Mutations in a minibinder against a copper-binding protein from Alcanivorax

The surface that the binder covers on this Alcanivorax copper-binding protein runs from a largely hydrophobic N-terminal helix, across a stretch of exposed backbone, to a second helical patch where nonpolar side chains sit among charged ones. The binder has 63 residues, with a leading loop and two helices facing the target.

Target sequence: MTVLRVRALVALTTFLWAQGSWGHGILPDEIPMAAGTALREPGQLTATPVLFSKRWQPAQLSFPQGVSRALTFTNHSDDWHLFALGDNTALRDQNLIHRLMPDLRKDYPNTRLSEPGSTVSLPWRFDVAGLFELRCVRADHQQQEPSLLIKVVPYTPPR

Starting binder sequence: QDPDLSGYSRAEIREVRRRNYLRMMLALSQAEYNAIKGKHSAAAEGMKRQLRAIIALLKQKLA

Computed backbone of the complex, before any changes:
């Protein structure tokens, strides 16, 4: 029953997406993903700066469920990265795509290409509670890349 | 875009979101492939190979 409920909702939401965003040949402004909702523009979002070198600084973040932030990554390493925000399954999927196509440098909604010395922004709404990671999804980095850990604390309505 | 999900678990919500994203990426990748399938430059042939690989992977994940 759970599988049928999921499949039914997937079919409905895909249809609604196709009617709006795909009719203009562009991605939607907001894209629900496993780790939250990807936003198109940083706009007035509060920046949350993080630094990558040999590791992330800070190495972890915590947000209340429902907050929106512009995660702002500065790459202080000698190599380019594809920094992606996701849960374990989503990031493993992206590692597989990069293994099949190692020259692909396409930004997915949860992913930013980061050149050495650059600063890039990922506008995000943390509307899914749980534990998530920000890490490089290059297949040749997958074994040793440190993760920035992100905890999204469930919203519990006042009694 | 996201319908009312009251009554779904957090795991179900994540799975719905994951599959919806994969279906969107499949459709956009197929559209990109179709837009260039009649082009035969070295760059276009390279991109078509990459898109075929992505499309095959996405179909497998959605099966």
């Amino acid at each position: 029953m759970t599988v049928l409920r999921v499949r039914a909702l997937v079919a409905l939401t895909t249809f609604l997406w196709a009617q709006g965003s795909w009719g203009h040949g562009i991605l939607p402004d907001e894209i629900p993903m496993a780790a939250g909702t990807a936003l198109r523009e940083p706009g007035q979002l509060t920046a949350t700066p993080v630094l990558f070198s040999k590791r992330w600084q800070p190495a972890q973040l915590s947000f209340p469920q429902g907050v929106s932030r512009a995660l702002t990554f500065t790459n202080h390493s000698d190599d380019w990265h594809l920094f992606a925000l996701g849960d374990n399954t989503a990031l493993r999927d992206q590692n597989l795509i990069h293994r099949l196509m190692p020259d692909l440098r396409k930004d997915y909604p949860n992913t930013r290409l980061s050149e050495p010395g650059s600063t890039v922004s990922l506008p995000w709404r943390f509307d899914v509670a749980g534990l998530f990671e920000l890490r490089c999804v290059r297949a040749d980095h997958q074994q040793q890349e440190p993760s920035l850990l992100i905890k999204v604390v469930p919203y519990t309505p006042p009694r | 875009q996201d319908p009312d999900l009251s009554g779904y678990s957090r795991a179900e919500i994540r799975e719905v979101r994951r599959r919806n994203y994969l279906r969107m990426m499949l459709a956009l990748s197929q559209a990109e492939y179709n837009a260039i399938k009649g082009k035969h430059s070295a760059a276009a042939e390279g991109m078509k190979r990459q898109l075929r690989a992505i499309i095959a992977l996405l179909k497998q994940k959605l099966a």

All structures and effects here are computed rather than measured, with each outcome resting on how a predicted interface is rated. Every step mutates the working design, meaning the best binder so far.

Step 1. V16A shortens a valine in the binder's first helix that rests against target Val6, Leu9 and Val10. In the prediction, it appears to impair binding severely. No reliable pose emerges, but alanine probably leaves this hydrophobic patch poorly covered. Val16 stays.

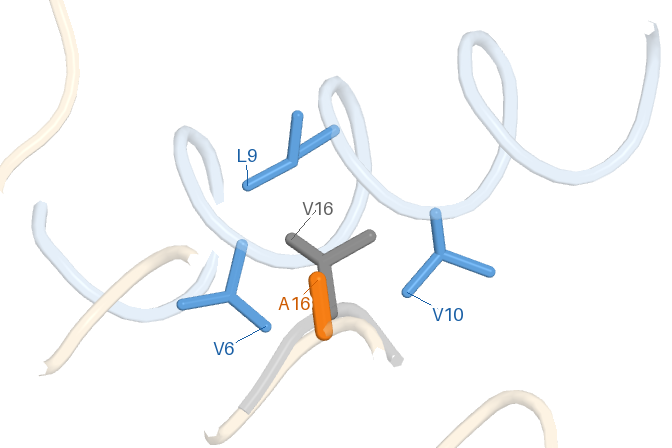
V16A beside target Val6, Leu9 and Val10, with the old side chain gray, the new one orange and target residues blue. These views use one predicted model apiece and draw its polar contacts as dashes; a bond that most other predictions lack is treated as absent in the text.

Step 2. Q50F, in the second helix, replaces a glutamine lying against target Met101. It is expected to lower affinity sharply and is dropped. The binder cannot be placed with confidence; although aromatic rings often suit methionine, this one may not fit here.

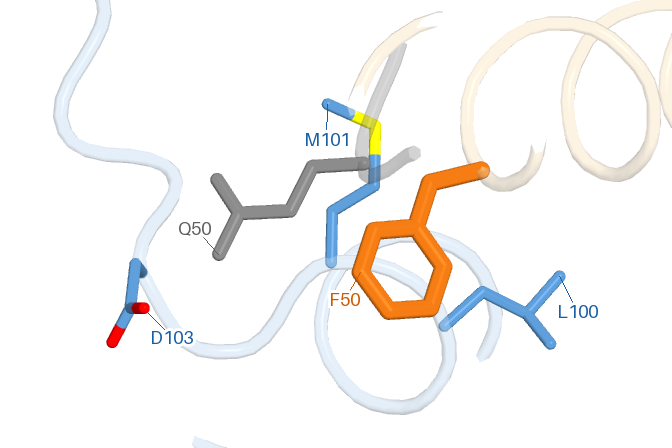
Q50F with target Leu100, Met101 and Asp103.

Step 3. Consider P3M, which removes a loop proline touching target Leu9 and Thr13. It tends to worsen modelled binding, so Pro3 remains. The resulting pose is uncertain. Proline restricts the backbone, and a more flexible loop may settle less readily on the target.

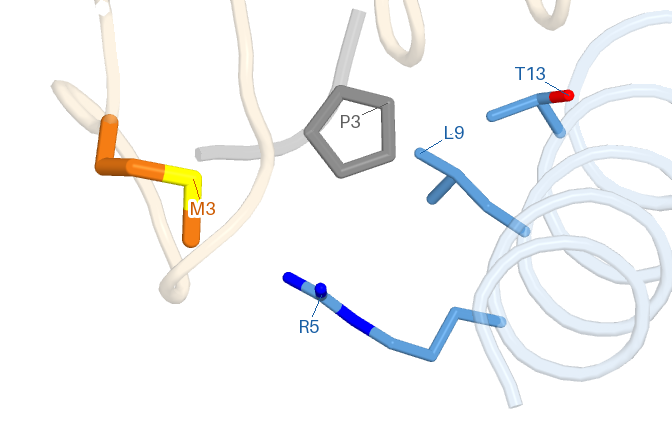
P3M overlaid on the earlier pose, near target Arg5, Leu9 and Thr13.

Step 4. N20Q lengthens a first-helix asparagine that hydrogen-bonds to target Thr13 and Thr14 and touches Trp17. It appears to impair predicted binding and is set aside. There is no dependable structure to inspect, but since the amide is preserved, the extra length is the likely problem.

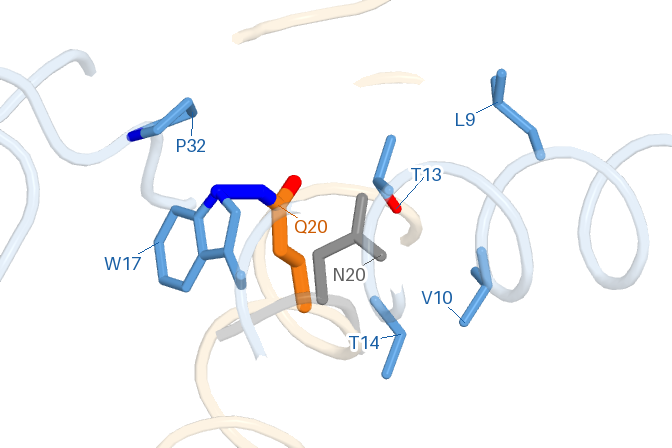
N20Q among target Thr13, Thr14, Trp17 and Pro32.

Step 5. R17E/E32D alters two charged residues. Binder Arg17 forms a salt bridge with target Asp127 and hydrogen-bonds to Thr37 and the backbone of Met33 and Gly36, while binder Glu32 pairs with target Lys106. The pair is expected to lower affinity greatly and is discarded. No pose is trustworthy. Reversing the charge beside Asp127 is the obvious suspect, though the two effects are not separated.

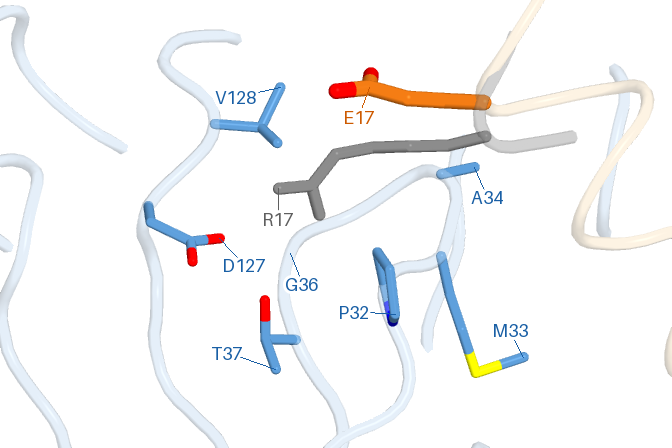
R17E with target Met33, Gly36, Thr37 and Asp127.

Step 6. Consider N20Q/Y21N, which again lengthens the threonine-bound asparagine and also replaces a tyrosine lying on target Met33 and Pro109. It tends to worsen computed binding and is not kept. Binder Gln20 only grazes target Thr13 and Pro32, while the new Asn21 still meets Met33. Losing the threonine hydrogen bonds could explain this, consistent with N20Q alone.

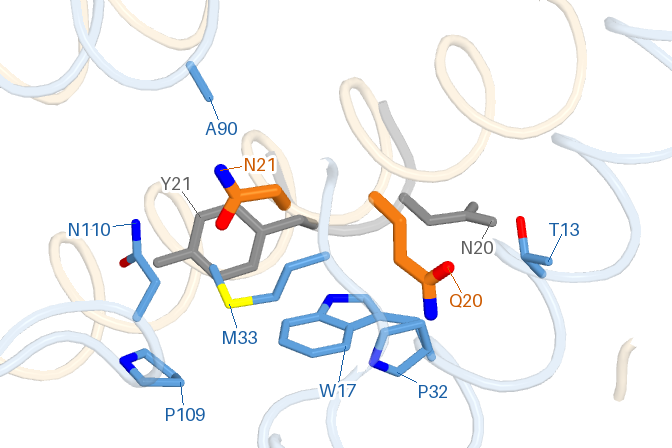
N20Q/Y21N near target Thr13, Pro32, Met33 and Pro109.

Step 7. R10A/Y21N combines that tyrosine replacement with trimming a first-helix arginine that contacts target Ala129. It appears to improve predicted binding and becomes the working design. The pose shifts, leaving binder Ala10 scarcely in contact. Binder Asn21 and Arg14 gain hydrogen bonds to the target backbone at Pro32 and Ala129, respectively. Removing bulk may let the helix reseat, although this step alone cannot assign the credit.

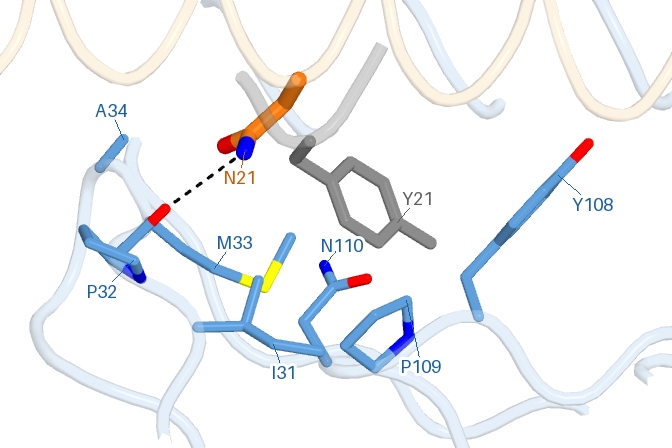
Y21N with target Pro32, Met33 and Pro109.

Step 8. N20L changes an asparagine that, in the shifted pose, has no persistent partner on the target. It is expected to lower affinity steeply, so Asn20 stays. The complex becomes uncertain, and the contacts do not explain the loss. Taken with N20Q, it suggests that the position needs something both short and polar.

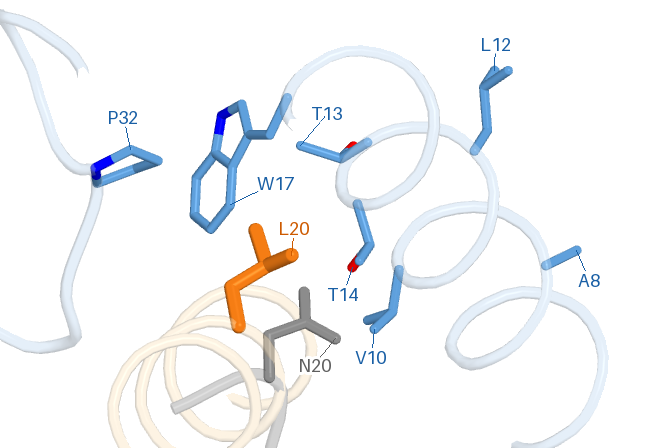
N20L near target Thr13, Thr14 and Trp17.

Step 9. Consider N21Y, which restores tyrosine where asparagine bonds to the backbone of target Pro32 and touches Met33. It tends to leave modelled binding alone, and the working design keeps Asn21. The pose shifts again, with the ring lying on target Met33 and Pro109. Packing may substitute for the hydrogen bond, which points to R10A as the likelier source of the gain in step 7.

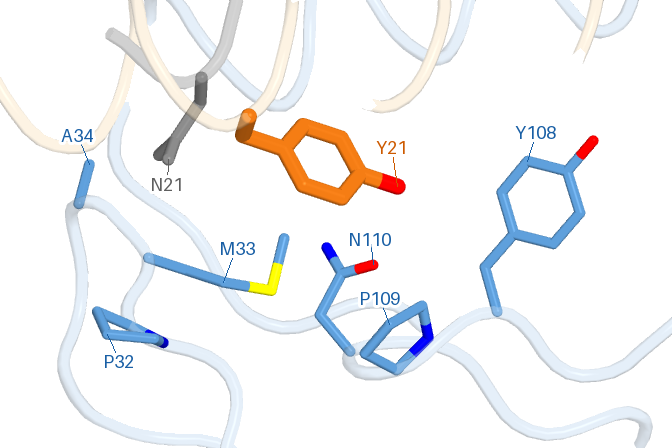
N21Y beside target Pro32, Met33 and Pro109.

Step 10. D2E extends a loop aspartate that now lacks any stable target contact. It appears to improve computed binding and is carried forward. Binder Glu2 reaches target Pro32, and binder Ile13 picks up target Val128. With the charge unchanged, added reach is the plausible benefit.

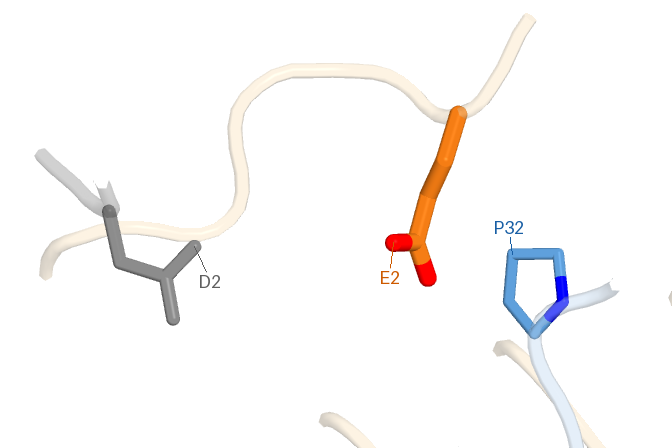
D2E beside target Pro32, with the earlier binder overlaid on the new pose.

Step 11. R14W/L28Q changes two first-helix positions. Binder Arg14 lies against target Ala34, Val128 and Phe132, pairs with Asp87 and bonds to the Ala129 backbone; binder Leu28 has no regular partner. The combination is expected to lower affinity markedly and is dropped. In a shifted pose, Trp14 hardly engages, while Gln28 meets target Lys106 and Tyr108. Loss of the arginine's polar network seems the likelier cause, though neither mutation is tested alone.

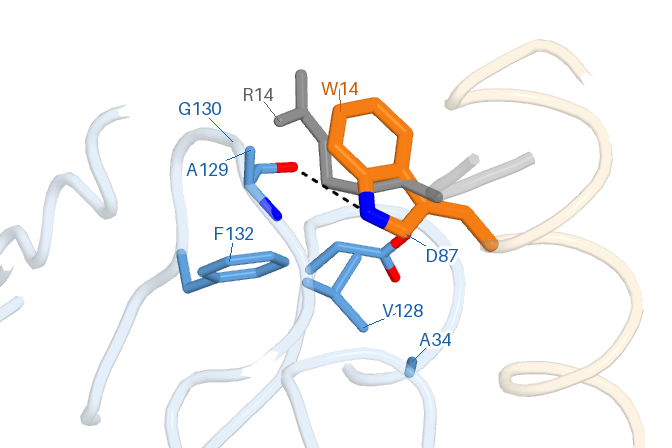
R14W among target Ala34, Asp87, Val128 and Phe132.

Step 12. Consider I54V, which trims a second-helix isoleucine resting on target Leu100 and Met101. It tends to improve predicted binding and joins the working design. Valine keeps both contacts and adds target Ile97, while binder Met24 reaches target Leu27. The smaller branched side chain may let the helices nest more closely.

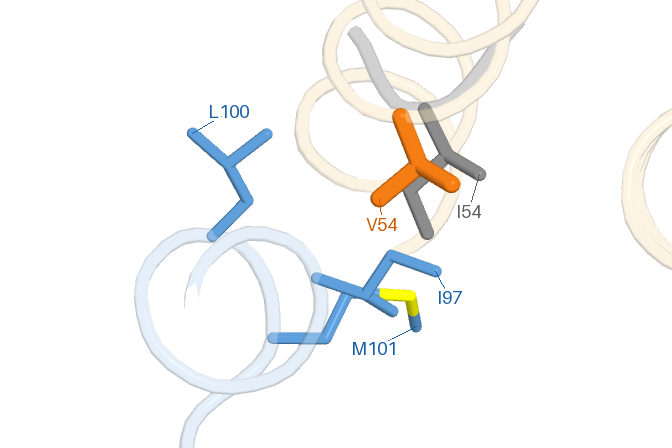
I54V against target Ile97, Leu100 and Met101.

Step 13. A53W/V54Y puts aromatic rings in place of an alanine touching target Leu100 and the valine on Ile97, Leu100 and Met101. It appears to impair modelled binding severely and is discarded. Binder Tyr54 extends to target Leu104 and Lys106 and hydrogen-bonds to Tyr108, but binder Trp53 makes little contact and Arg14 loses its salt bridge. The combined bulk may disturb the seating of the whole binder, outweighing the local gains.

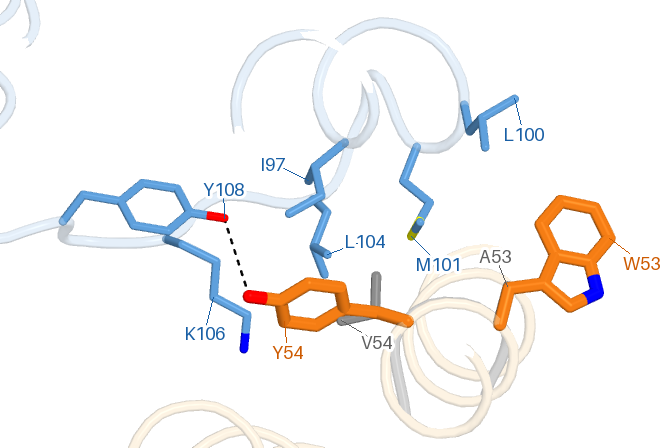
A53W/V54Y near target Ile97, Leu100, Met101 and Tyr108, with the earlier binder overlaid on the new pose.

Step 14. L28A/K61R replaces a leucine that just brushes target Trp22 and a lysine paired with target Asp93. It is expected to leave affinity intact and is not adopted. Binder Arg61 preserves the salt bridge, and Ala28 finds no lasting partner. Presumably the leucine contributes little, and either positive residue can serve the aspartate.

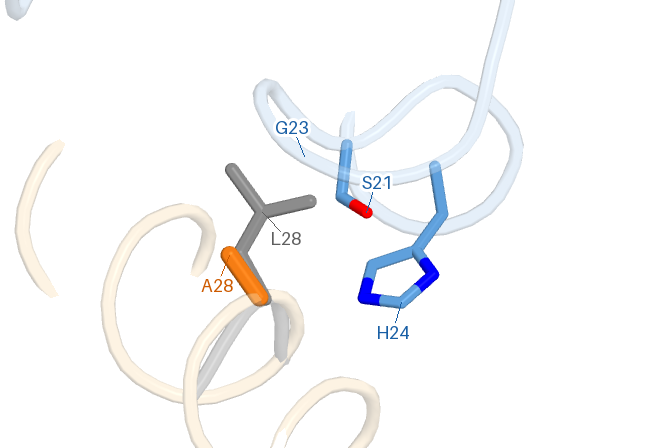
L28A near target Ser21, Gly23 and His24, with the earlier binder overlaid on the new pose.

Step 15. Consider L22K, which puts a charge where a first-helix leucine touches target Asp93. It tends to leave computed binding unchanged, so Leu22 stays. The lysine forms a salt bridge with Asp93, perhaps adding little because binder Lys61 already pairs with that carboxylate.

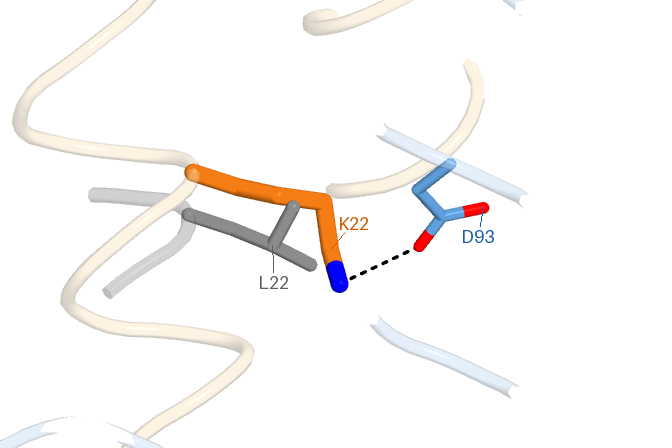
L22K beside target Asp93.

Step 16. N21S/Q50M replaces the asparagine bonded to the backbone of target Pro32 and the glutamine on target Met101. It appears to impair predicted binding greatly and is dropped. Binder Ser21 loses the hydrogen bond and most contact, Met50 still meets the target methionine, and binder Arg14 loses its salt bridge. Serine may be too short, or position 50 may need polarity, as Q50F also suggests; either could account for the result.

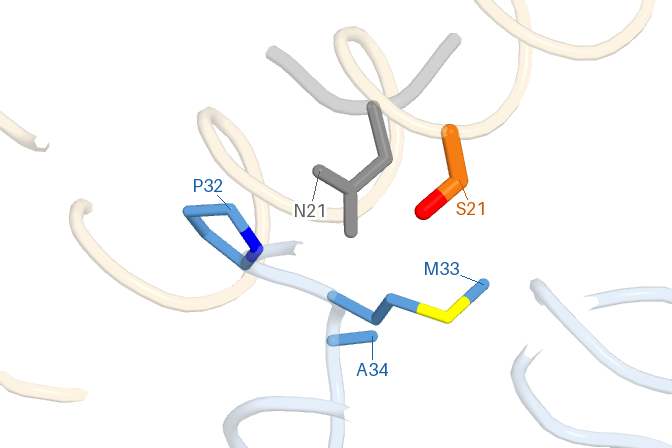
N21S with target Pro32, Met33 and Ala34.

Step 17. R17P replaces the arginine tied to target Met33, Gly36, Thr37 and Asp127. It is expected to lower affinity drastically, and Arg17 is retained. The binder adopts a different pose, with the proline making no consistent contact. Proline can also distort a helix, but loss of the arginine's network would explain both this result and step 5.

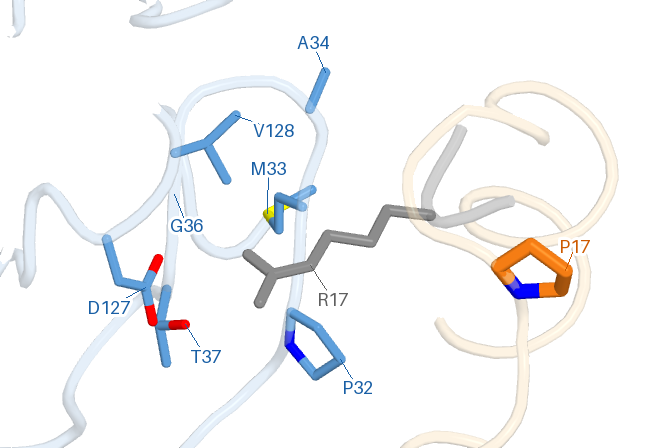
R17P with target Met33, Gly36, Thr37 and Asp127.

Step 18. Consider L28E/G46K, which places charges at the leucine skimming target Trp22 and at a second-helix glycine with no settled contact. It tends to improve modelled binding and is kept. Binder Glu28 forms a salt bridge with target Lys106, and binder Lys46 forms one with target Asp103. Matching the charges on this target loop probably helps, although the share due to each mutation is unknown.

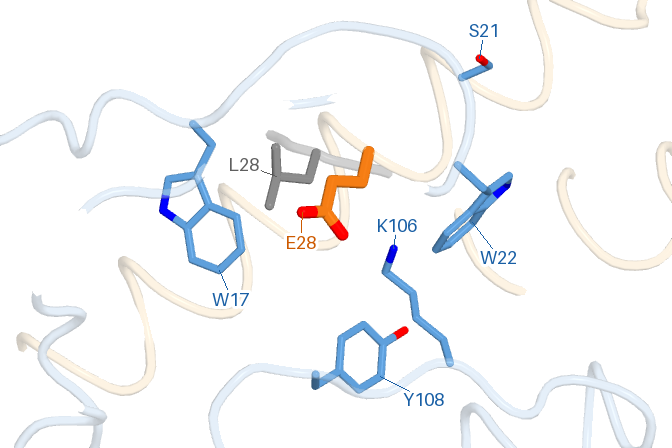
L28E near target Trp22, Lys106 and Tyr108.

The best design overall carries D2E/R10A/Y21N/L28E/G46K/I54V. It is predicted to bind far better than the start, and its interface is modelled with confidence.

Final binder sequence: QEPDLSGYSAAEIREVRRRNNLRMMLAESQAEYNAIKGKHSAAAEKMKRQLRAVIALLKQKLA

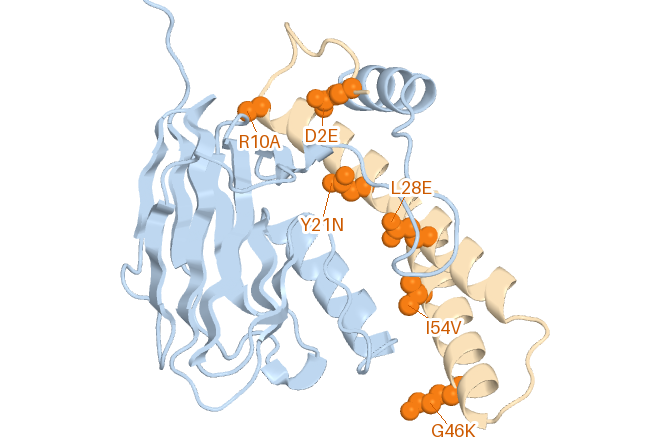
The final complex, with the target pale blue, the binder pale orange and side chains that differ from the start as orange spheres.

Against this target, the predictions favor a first helix that combines hydrophobic packing with polar anchors. Binder Val16 covers target Leu9 and Val10, while binder Arg14 and Arg17 bond to exposed backbone and pair with target Asp87 and Asp127, respectively. Binder position 20 does best with the short, polar asparagine, position 21 accepts asparagine or tyrosine, and position 10 seems to prefer alanine to arginine. In the leading loop, glutamate at 2 and proline at 3 are favored.

On the second helix, the predictions favor compact nonpolar residues at 53 and 54 against target Ile97, Leu100 and Met101, with glutamine retained at 50. Around that patch, they favor an acid at 28 together with a base at 46, facing target Lys106 and Asp103, whereas a second positive partner for target Asp93 brings no evident gain. The changes to avoid are shrinking binder Val16, replacing its anchoring arginines, making position 20 longer or nonpolar, and crowding the second helix with aromatic rings.